Side-chain swaps in a minibinder against a Staphylothermus PaREP1 family protein

The target was a PaREP1 family protein from Staphylothermus, possibly a single domain of it.

Target sequence: MPKIIKNIDKIIHHLRLALGKMEVARNAYKKHKQTRGLDMLTIVSALHGIPINHAILAEIYISSSNKEIDKSIKLLSKLEKNLLKNNQALHARYRKDLLELMNLMQLARNTSSIEEKYEIISRTISELSEFRNALEKYNI

Starting binder sequence: DREELERSFAVKEAIHRGMEAALREVLSELEELLASVDDDDEEEKERVRRYMNLVLRLIPLTEEEFRRAVRAFLRALA

Computed backbone of the complex, before any changes:
Amino acid sequence: MPKIIKNIDKIIHHLRLALGKMEVARNAYKKHKQTRGLDMLTIVSALHGIPINHAILAEIYISSSNKEIDKSIKLLSKLEKNLLKNNQALHARYRKDLLELMNLMQLARNTSSIEEKYEIISRTISELSEFRNALEKYNI
Amino acid sequence: DREELERSFAVKEAIHRGMEAALREVLSELEELLASVDDDDEEEKERVRRYMNLVLRLIPLTEEEFRRAVRAFLRALA
Repeated sequence: MPKIIKNIDKIIHHLRLALGKMEVARNAYKKHKQTRGLDMLTIVSALHGIPINHAILAEIYISSSNKEIDKSIKLLSKLEKNLLKNNQALHARYRKDLLELMNLMQLARNTSSIEEKYEIISRTISELSEFRNALEKYNI
Repeated sequence: DREELERSFAVKEAIHRGMEAALREVLSELEELLASVDDDDEEEKERVRRYMNLVLRLIPLTEEEFRRAVRAFLRALA
């Protein structure tokens, strides 16, 4: 069905957005570490009592990445419910794959390390793409 | 000493240019983040805008500080 494939592609889209936001967070954190917090943004912010620096920017991007992961989790849950309702045999066949994907998304959501989170999101996208390819055979 | 005043001002100008560049780079990044937020997620849009507004407040403050330094430099040369 093109509907299930469209839903998988939507999940992948949100995970790719999450991945891109983690890349920006990594770069912001790198700027903060390389300058030991003495970069121009931090200095000008401190001079005027306005609380922003590259570490704060990294956290903003991580929070936004988490929102994308949350959307992916909701979409995957909806996809599983629809599959169970409409095609119990196919759900049974891929039940372990769906559980593994959900576990990866939850792990990504709860991981605080930028590098680990990036890698888990990337792994999830790869496994979701394999799942997509497997489902294309059924034309559902 | 005129030469010393000119060197001191050049340092202040370089610092100002660095601050302006840093602020504008951050603003550009936040604009891209705002563009990535779902159109119907007004809560997240407003959150990103709050950080953009912090950066936007810093720009005129740094410009005012630099204008004050220019006036002081010109007075010292007179």

All structures and binding outcomes described here were computed with a model, and none was measured.

The first variant swapped the binder's Ile15 to Leu, Arg17 to Gly, Asp38 to Glu and Arg57 to Leu. Ile15 had grazed the target's Met40, Asp38 had formed a salt bridge with its Lys71 and Arg57 had rested against its Ile50, while Arg17 had no consistent partner. According to the structural model, these swaps greatly decreased binding, and the starting design remained the running best. The variant could not be placed reliably on the target. Glycine may have destabilized the first helix, but no swap could be singled out.

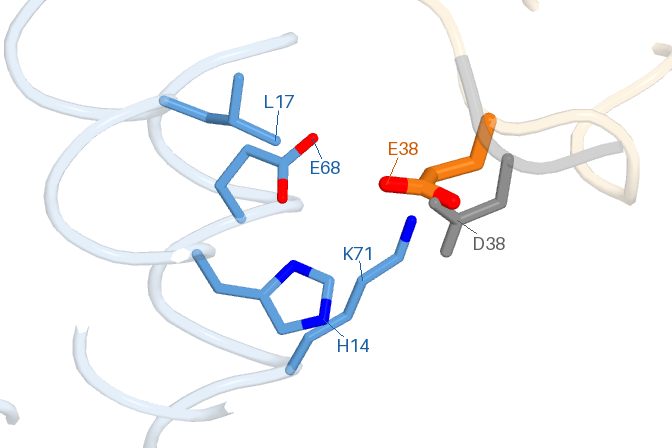
Asp38 to Glu near the target's His14, Leu17, Glu68 and Lys71, with the old side chain gray, the new one orange and target residues blue. These views use one predicted model apiece and draw its polar contacts as dashes; the text goes by what most predictions agree on, which may be fewer bonds.

The next variant combined Glu25 to Leu, Glu29 to Asn, Tyr51 to Arg and Leu61 to Gln. On the target, Glu25 had paired with Lys31, the backbone of Glu29 had hydrogen-bonded to Tyr61, Tyr51 had leaned on Ile60 and Leu61 on His48. Once these swaps were introduced, the design became a far weaker binder in the prediction. Its position was uncertain. Giving up a salt bridge while making hydrophobic contact residues more polar could have cost it in several places.

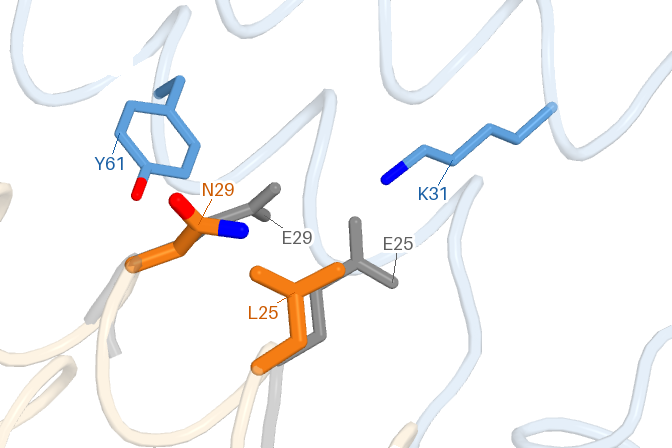
Glu29 to Asn and Glu25 to Leu, overlaid on the earlier design's pose, with the target's Lys31 and Tyr61.

Gly18 to Val was then paired with Glu29 to Trp. Gly18 had only skimmed the target's Met40, and Glu29 had made the backbone hydrogen bond to its Tyr61. In comparison to the running best, this binder showed a loss of predicted affinity. No dependable binding arrangement emerged. Both swaps added bulk to the first helix, and either might have crowded the interface.

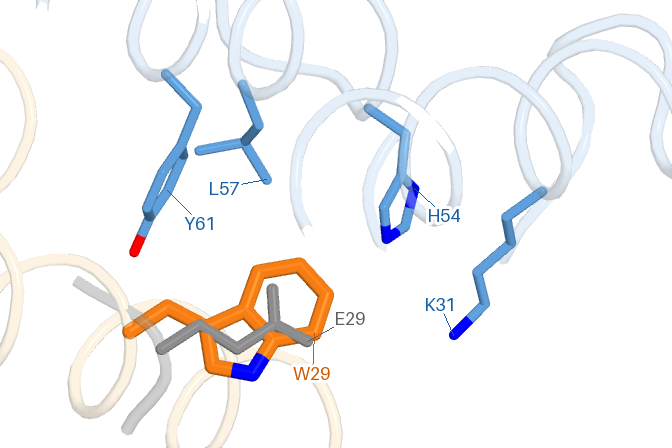
Glu29 to Trp with the target's Lys31, His54, Leu57 and Tyr61.

Glu29 to Phe was tried alone, at the same position beside the target's Tyr61. This variant's predicted affinity sank below the running best, and the model could not settle on a placement. A backbone hydrogen bond requires no particular side chain, so the likelier difficulty was fitting a rigid aromatic ring there, which may also have affected tryptophan.

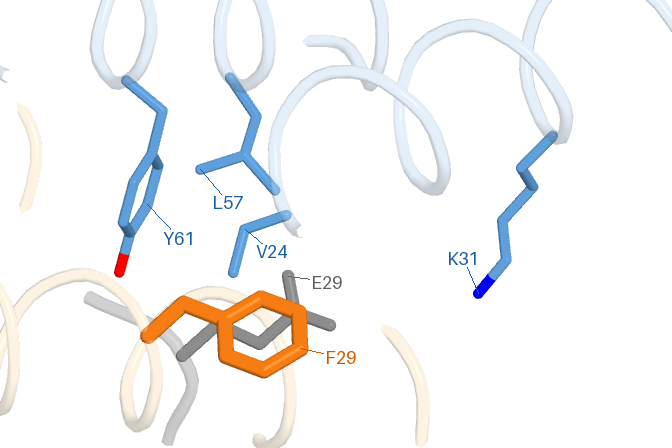
Glu29 to Phe with the target's Val24, Lys31, Leu57 and Tyr61.

Another variant joined Glu29 to Gln with Val55 to Ile. Glu29 had been bonded through its backbone to the target's Tyr61, and Val55 had just reached its Ile52. Following these swaps, the binder was predicted to bind more strongly, and it became the running best. Gln29 kept the backbone bond, and Ile55 made fuller contact with Ile52. The extra carbon plausibly filled a small hydrophobic gap, although removing the charge at position 29 while keeping a flexible side chain may also have contributed.

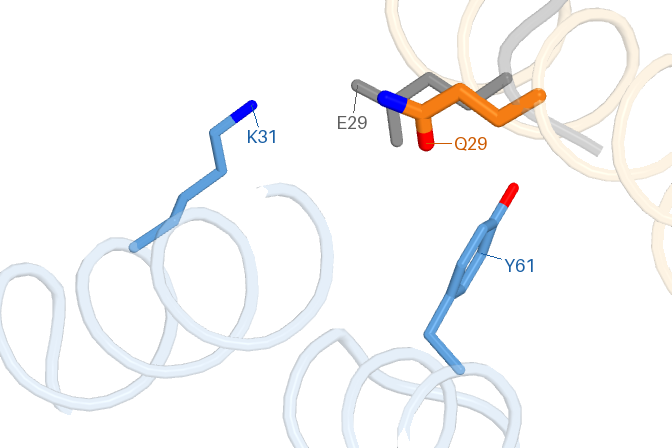
Glu29 to Gln with the target's Lys31 and Tyr61.

On that background came Leu23 to Arg and Leu58 to Ile. Leu23 had sat against the target's Val44, and Leu58 among its Ser45, His48 and Ile50. The variant's modelled grip was much looser than before, with no trustworthy position on the target. Arginine brought charge to a nonpolar contact, and isoleucine branches closer to the backbone than leucine, so either could have disturbed the fit.

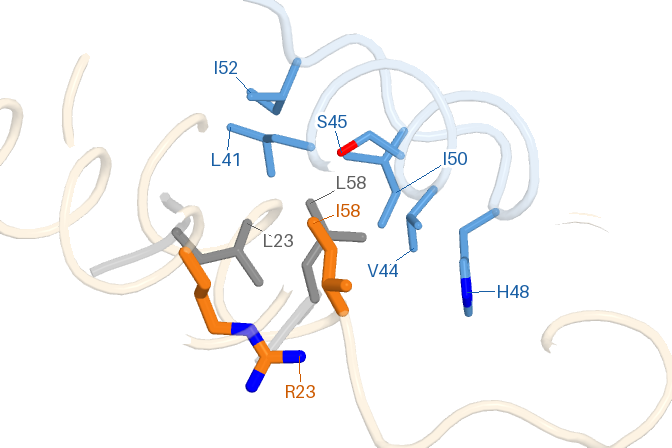
Leu58 to Ile and Leu23 to Arg with the target's Leu41, Val44, Ser45, His48, Ile50 and Ile52.

Leu54, which had lain against the target's Ile50, was swapped to Arg by itself. According to the structural model, this increased binding, and the variant became the running best. Arg54 retained Ile50, reached the target's Pro51 and hydrogen-bonded to that proline's backbone. Elsewhere, the binder's Ala22 gained contact with Leu41 and its Leu58 with Val44. Arginine probably suited this target loop because its long carbon stem could cover nonpolar side chains while its tip met a backbone carbonyl.

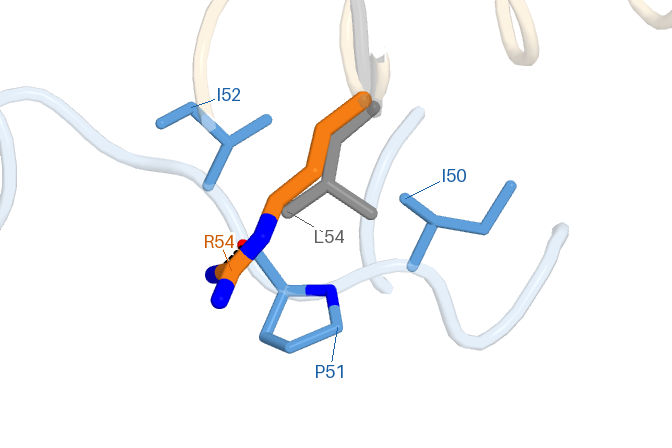
Leu54 to Arg with the target's Ile50, Pro51 and Ile52.

Leu33 to Tyr and Asp41 to Trp followed. Leu33 had pressed against the target's Tyr61, and Asp41, in the loop between the binder's helices, had formed a salt bridge with its Lys67. Once both were introduced, the design became a much weaker binder in the model and was set aside. It lacked a credible docking position. Tryptophan could not replace the charge pairing, and tyrosine may have been too large for the leucine's space.

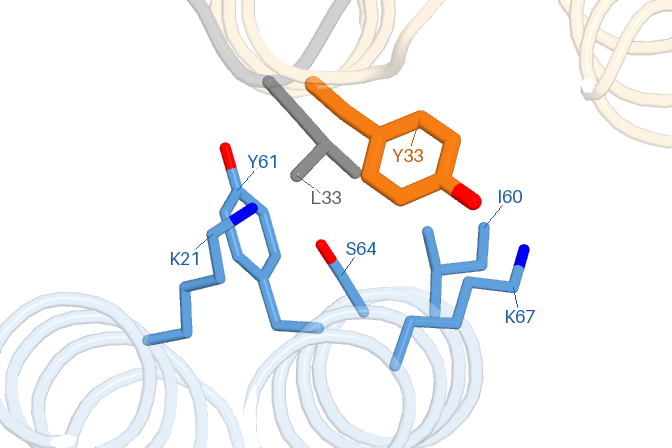
Leu33 to Tyr with the target's Lys21, Ile60, Tyr61, Ser64 and Lys67.

Leu23 to Phe was combined with Leu61 to Gly. These leucines had touched the target's Val44 and His48, respectively. In comparison to the running best, the binder showed a large loss of predicted affinity. Phe23 spread across the target's Met40, Leu41 and Val44, while Gly61 held no lasting contact. The binder's Tyr51 and Arg54 picked up Ile52 and its Phe73 picked up Met40, but its Ala22 and Val26 both lost Leu41. The ring may have shifted the helices, or glycine may have loosened the second helix while uncovering His48. The added contacts evidently did not compensate.

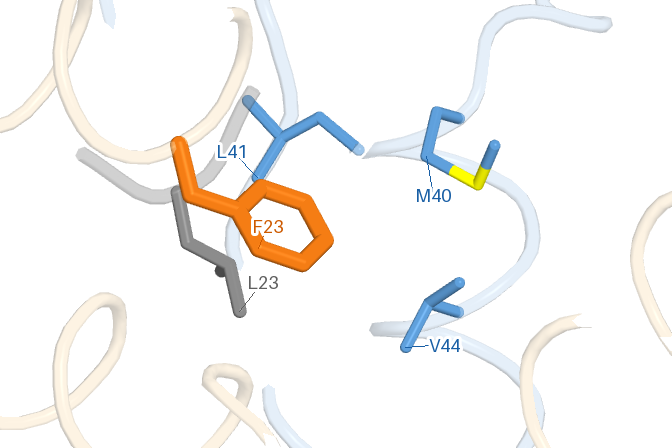
Leu23 to Phe with the target's Met40, Leu41 and Val44.

Leu61, the neighbor of the target's His48, was next swapped to Glu alone. The variant's computed affinity fell below the running best. Glu61 still lay against His48, and the binder's Glu65 gained a hydrogen bond to that histidine. The result suggested that leucine's nonpolar cover was worth more than the added polar contact, in keeping with the earlier variants that carried glutamine or glycine there alongside other swaps.

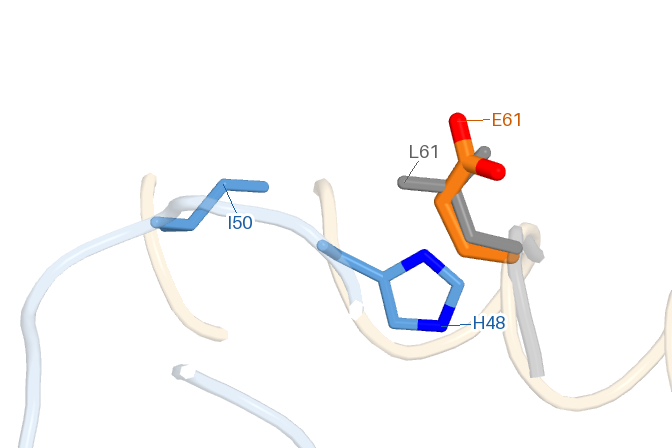
Leu61 to Glu with the target's His48 and Ile50.

A broader variant carried Leu30 to Lys, Leu33 to Met, Asp38 to Ser and Leu58 to Tyr. On the target, Leu30 had touched Leu57, Leu33 had touched Tyr61, Asp38 had paired with Lys71, and Leu58 had nestled among Val44, His48 and Ile50. Following these swaps, the binder was expected to bind far more weakly, and its placement was unresolved. Charge at a hydrophobic contact, a lost salt bridge and a larger side chain at position 58 were all possible causes.

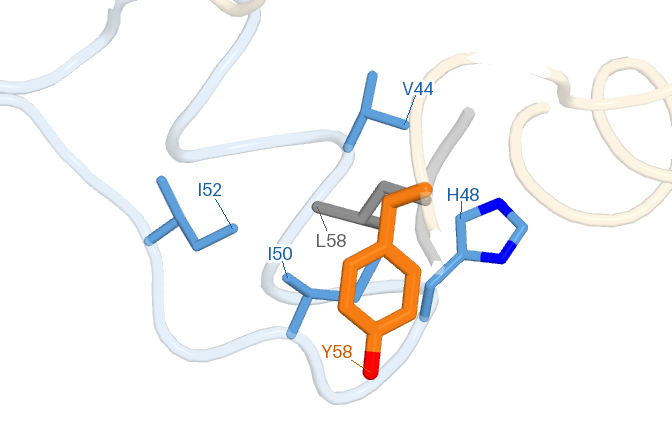
Leu58 to Tyr with the target's Val44, His48, Ile50 and Ile52.

Glu65, which had only brushed the target's His48, was swapped to Asp. The variant's predicted grip was about as tight as before, so the running best kept its glutamate. Asp65 formed a hydrogen bond to His48. That bond may have added little because, at the edge of the interface, water could satisfy the same groups.

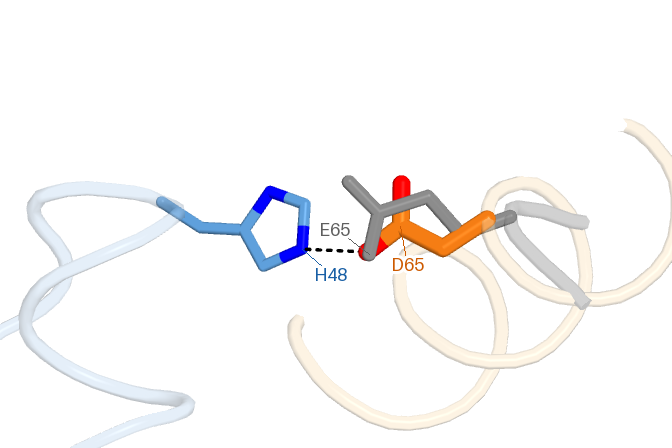
Glu65 to Asp with the target's His48.

Ala22 to Arg, Ser36 to Asp, Leu58 to Lys and Glu65 to Gly were made together. Ala22 had faced the target's Met40 and Leu41, and Ser36 had hydrogen-bonded to its Lys21. Leu58 had contacted the target's Val44, His48 and Ile50, with Glu65 on the fringe of His48. According to the structural model, the combination sharply decreased binding and left no well-defined complex. Long, charged side chains at the hydrophobic contacts of positions 22 and 58 were a plausible cause, though neither was tested alone.

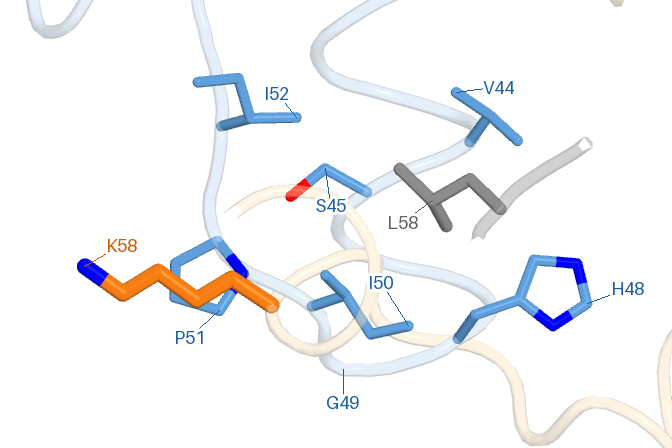
Leu58 to Lys, overlaid on the earlier design's pose, with target residues including Val44, Ser45, His48, Ile50 and Ile52.

Leu33 to Ser was paired with Arg47 to Lys. Leu33 had rested on the target's Tyr61, and Arg47 had hydrogen-bonded to its Ser63. Once the pair was introduced, the design became a far weaker predicted binder whose position could not be trusted. Serine offered little surface to cover the tyrosine, and lysine may not have reproduced arginine's reach or bonding geometry.

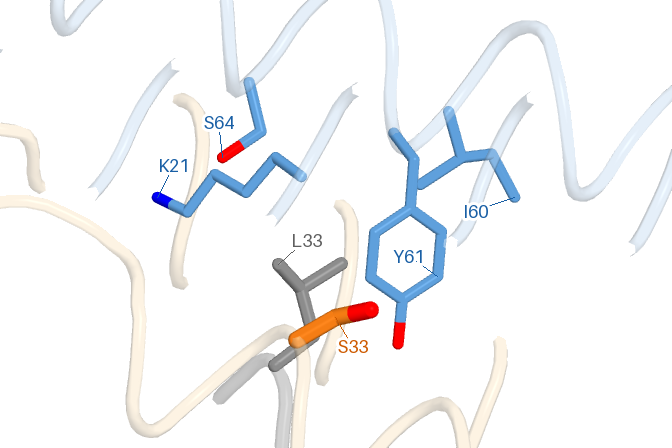
Leu33 to Ser, overlaid on the earlier design's pose, with the target's Lys21, Ile60, Tyr61 and Ser64.

Leu58 to Phe changed only the residue seated among the target's Val44, His48 and Ile50. In comparison to the running best, this binder showed a large loss of modelled affinity and could not be docked with any certainty. Since phenylalanine is also hydrophobic, the site probably demanded leucine's size and shape. That reading also fitted the variants with isoleucine, tyrosine or lysine there, although each had included other swaps.

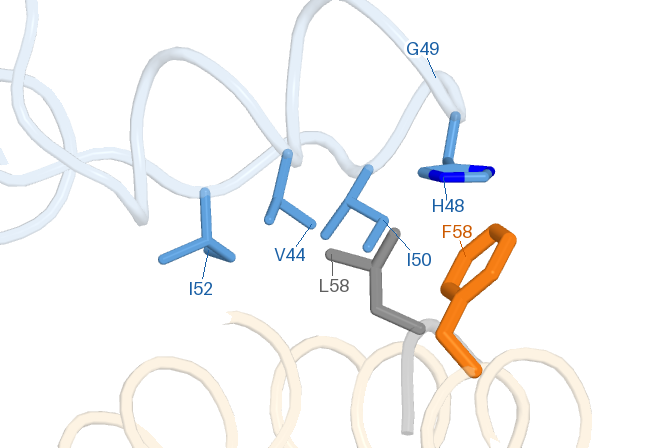
Leu58 to Phe with the target's Val44, His48, Gly49, Ile50 and Ile52.

Met19 to Ala, Val26 to Ala, Gln29 to Met and Arg54 to Lys formed the next variant. On the target, Met19 had touched Val44, Val26 had touched Leu41 and Leu57, and the backbone of Gln29 had bonded to Tyr61. Arg54 had covered the target's Ile50 and Pro51 and bonded to the proline's backbone. The variant's predicted affinity rose above the running best, which it replaced. Ala19 met both Met40 and Val44, Ala26 kept only Leu41, and Met29 lay against Leu57 and Tyr61 while preserving the backbone bond. Lys54 kept only Ile50. Elsewhere, the binder's Glu65 bonded to His48, and its Leu58 lost Val44. The alanines may have let the first helix sit closer, with flexible methionine fitting where aromatic rings had not. No swap could be credited alone, but the bond to Pro51 was evidently dispensable in this setting.

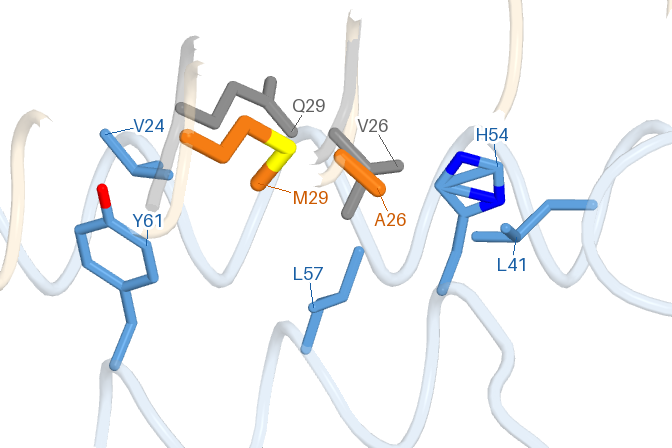
Gln29 to Met and Val26 to Ala with the target's Val24, Leu41, His54, Leu57 and Tyr61.

Ser36 to Leu and Val37 to Ile were made on that design. Ser36 had hydrogen-bonded to the target's Lys21, whereas Val37 had no regular target contact. Following these swaps, the binder was predicted to bind more strongly and became the running best. Leu36 lay along Lys21, and Ile37 lightly touched the target's Ser64. The binder's Asp41 gained a salt bridge with Lys71, and its Glu44 settled against Ser64 and hydrogen-bonded to it. Covering the lysine's carbon stem may have been worth more than an exposed hydrogen bond, or the pair may have positioned the binder's loop better.

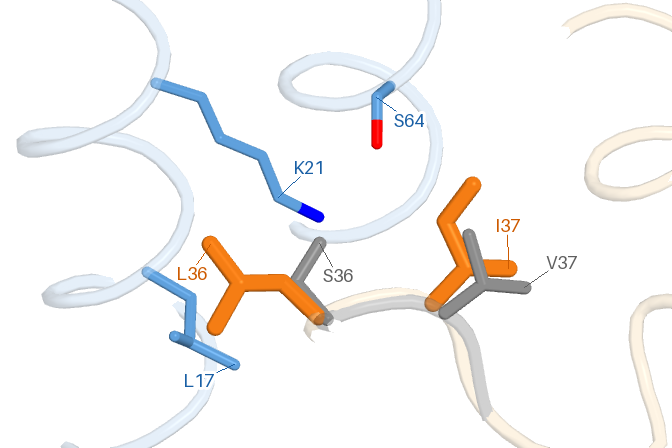
Ser36 to Leu and Val37 to Ile with the target's Leu17, Lys21 and Ser64.

Phe66, in the second helix and without a persistent target contact, was swapped to Asp. The variant's computed grip was much looser than before, and the swap was not kept. Asp66 likewise made no steady contact, but the binder's Leu23 lost the target's Val44. Interface contacts alone did not explain so large a drop. Phe66 may have supported the binder's own core, where a small charged residue would be poorly tolerated.

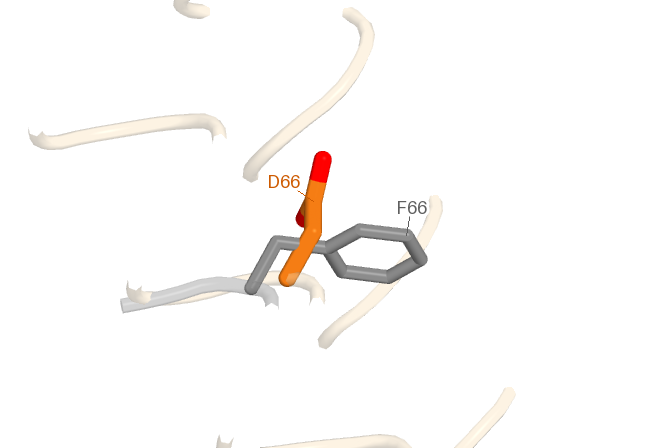
Phe66 to Asp, with no target residue close enough to be drawn.

The best design overall was the variant that added Leu36 and Ile37. It also carried Ala19, Ala26, Met29, Lys54 and Ile55 from earlier swaps. Its interface was modelled with confidence, and it was predicted to bind far better than the start.

Final binder sequence: DREELERSFAVKEAIHRGAEAALREALSMLEELLALIDDDDEEEKERVRRYMNKILRLIPLTEEEFRRAVRAFLRALA

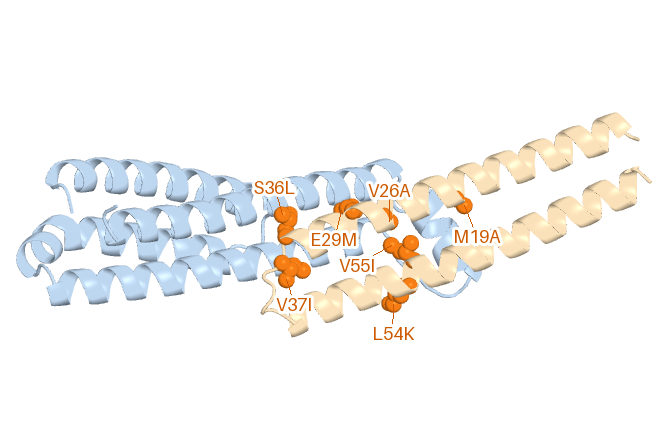
The whole final complex, with the target pale blue, the binder pale orange and side chains that differ from the start as orange spheres.

The predictions favored a closely fitted, mostly nonpolar interface. On the binder's first helix, that meant small alanines at positions 19, 22 and 26, together with Leu23, against the target's Met40, Leu41 and Val44. Flexible Met29 and the leucines at positions 30, 33 and 36 covered the target's Leu57, Ile60, Tyr61 and Lys21. On the second helix, Leu58 and Leu61 met the target's His48 region, Ile55 met its Ile52, and Tyr51 met its Ile56 and Ile60. A long basic side chain suited position 54, beside the target's Ile50. Polar contacts remained around this surface, with the binder's Asp38 and Asp41 paired to Lys71, its Glu44 bonded to Ser64 and its Arg47 to Ser63, while either acid served at position 65.

The clearest things to avoid, from swaps made alone, were phenylalanine at position 29 or 58, glutamate at 61 and aspartate in place of Phe66. Preferences drawn from combined swaps were less certain. Overall, the predictions favored snug aliphatic contacts and an intact binder core over added aromatic bulk or extra hydrogen bonds to the target's His48.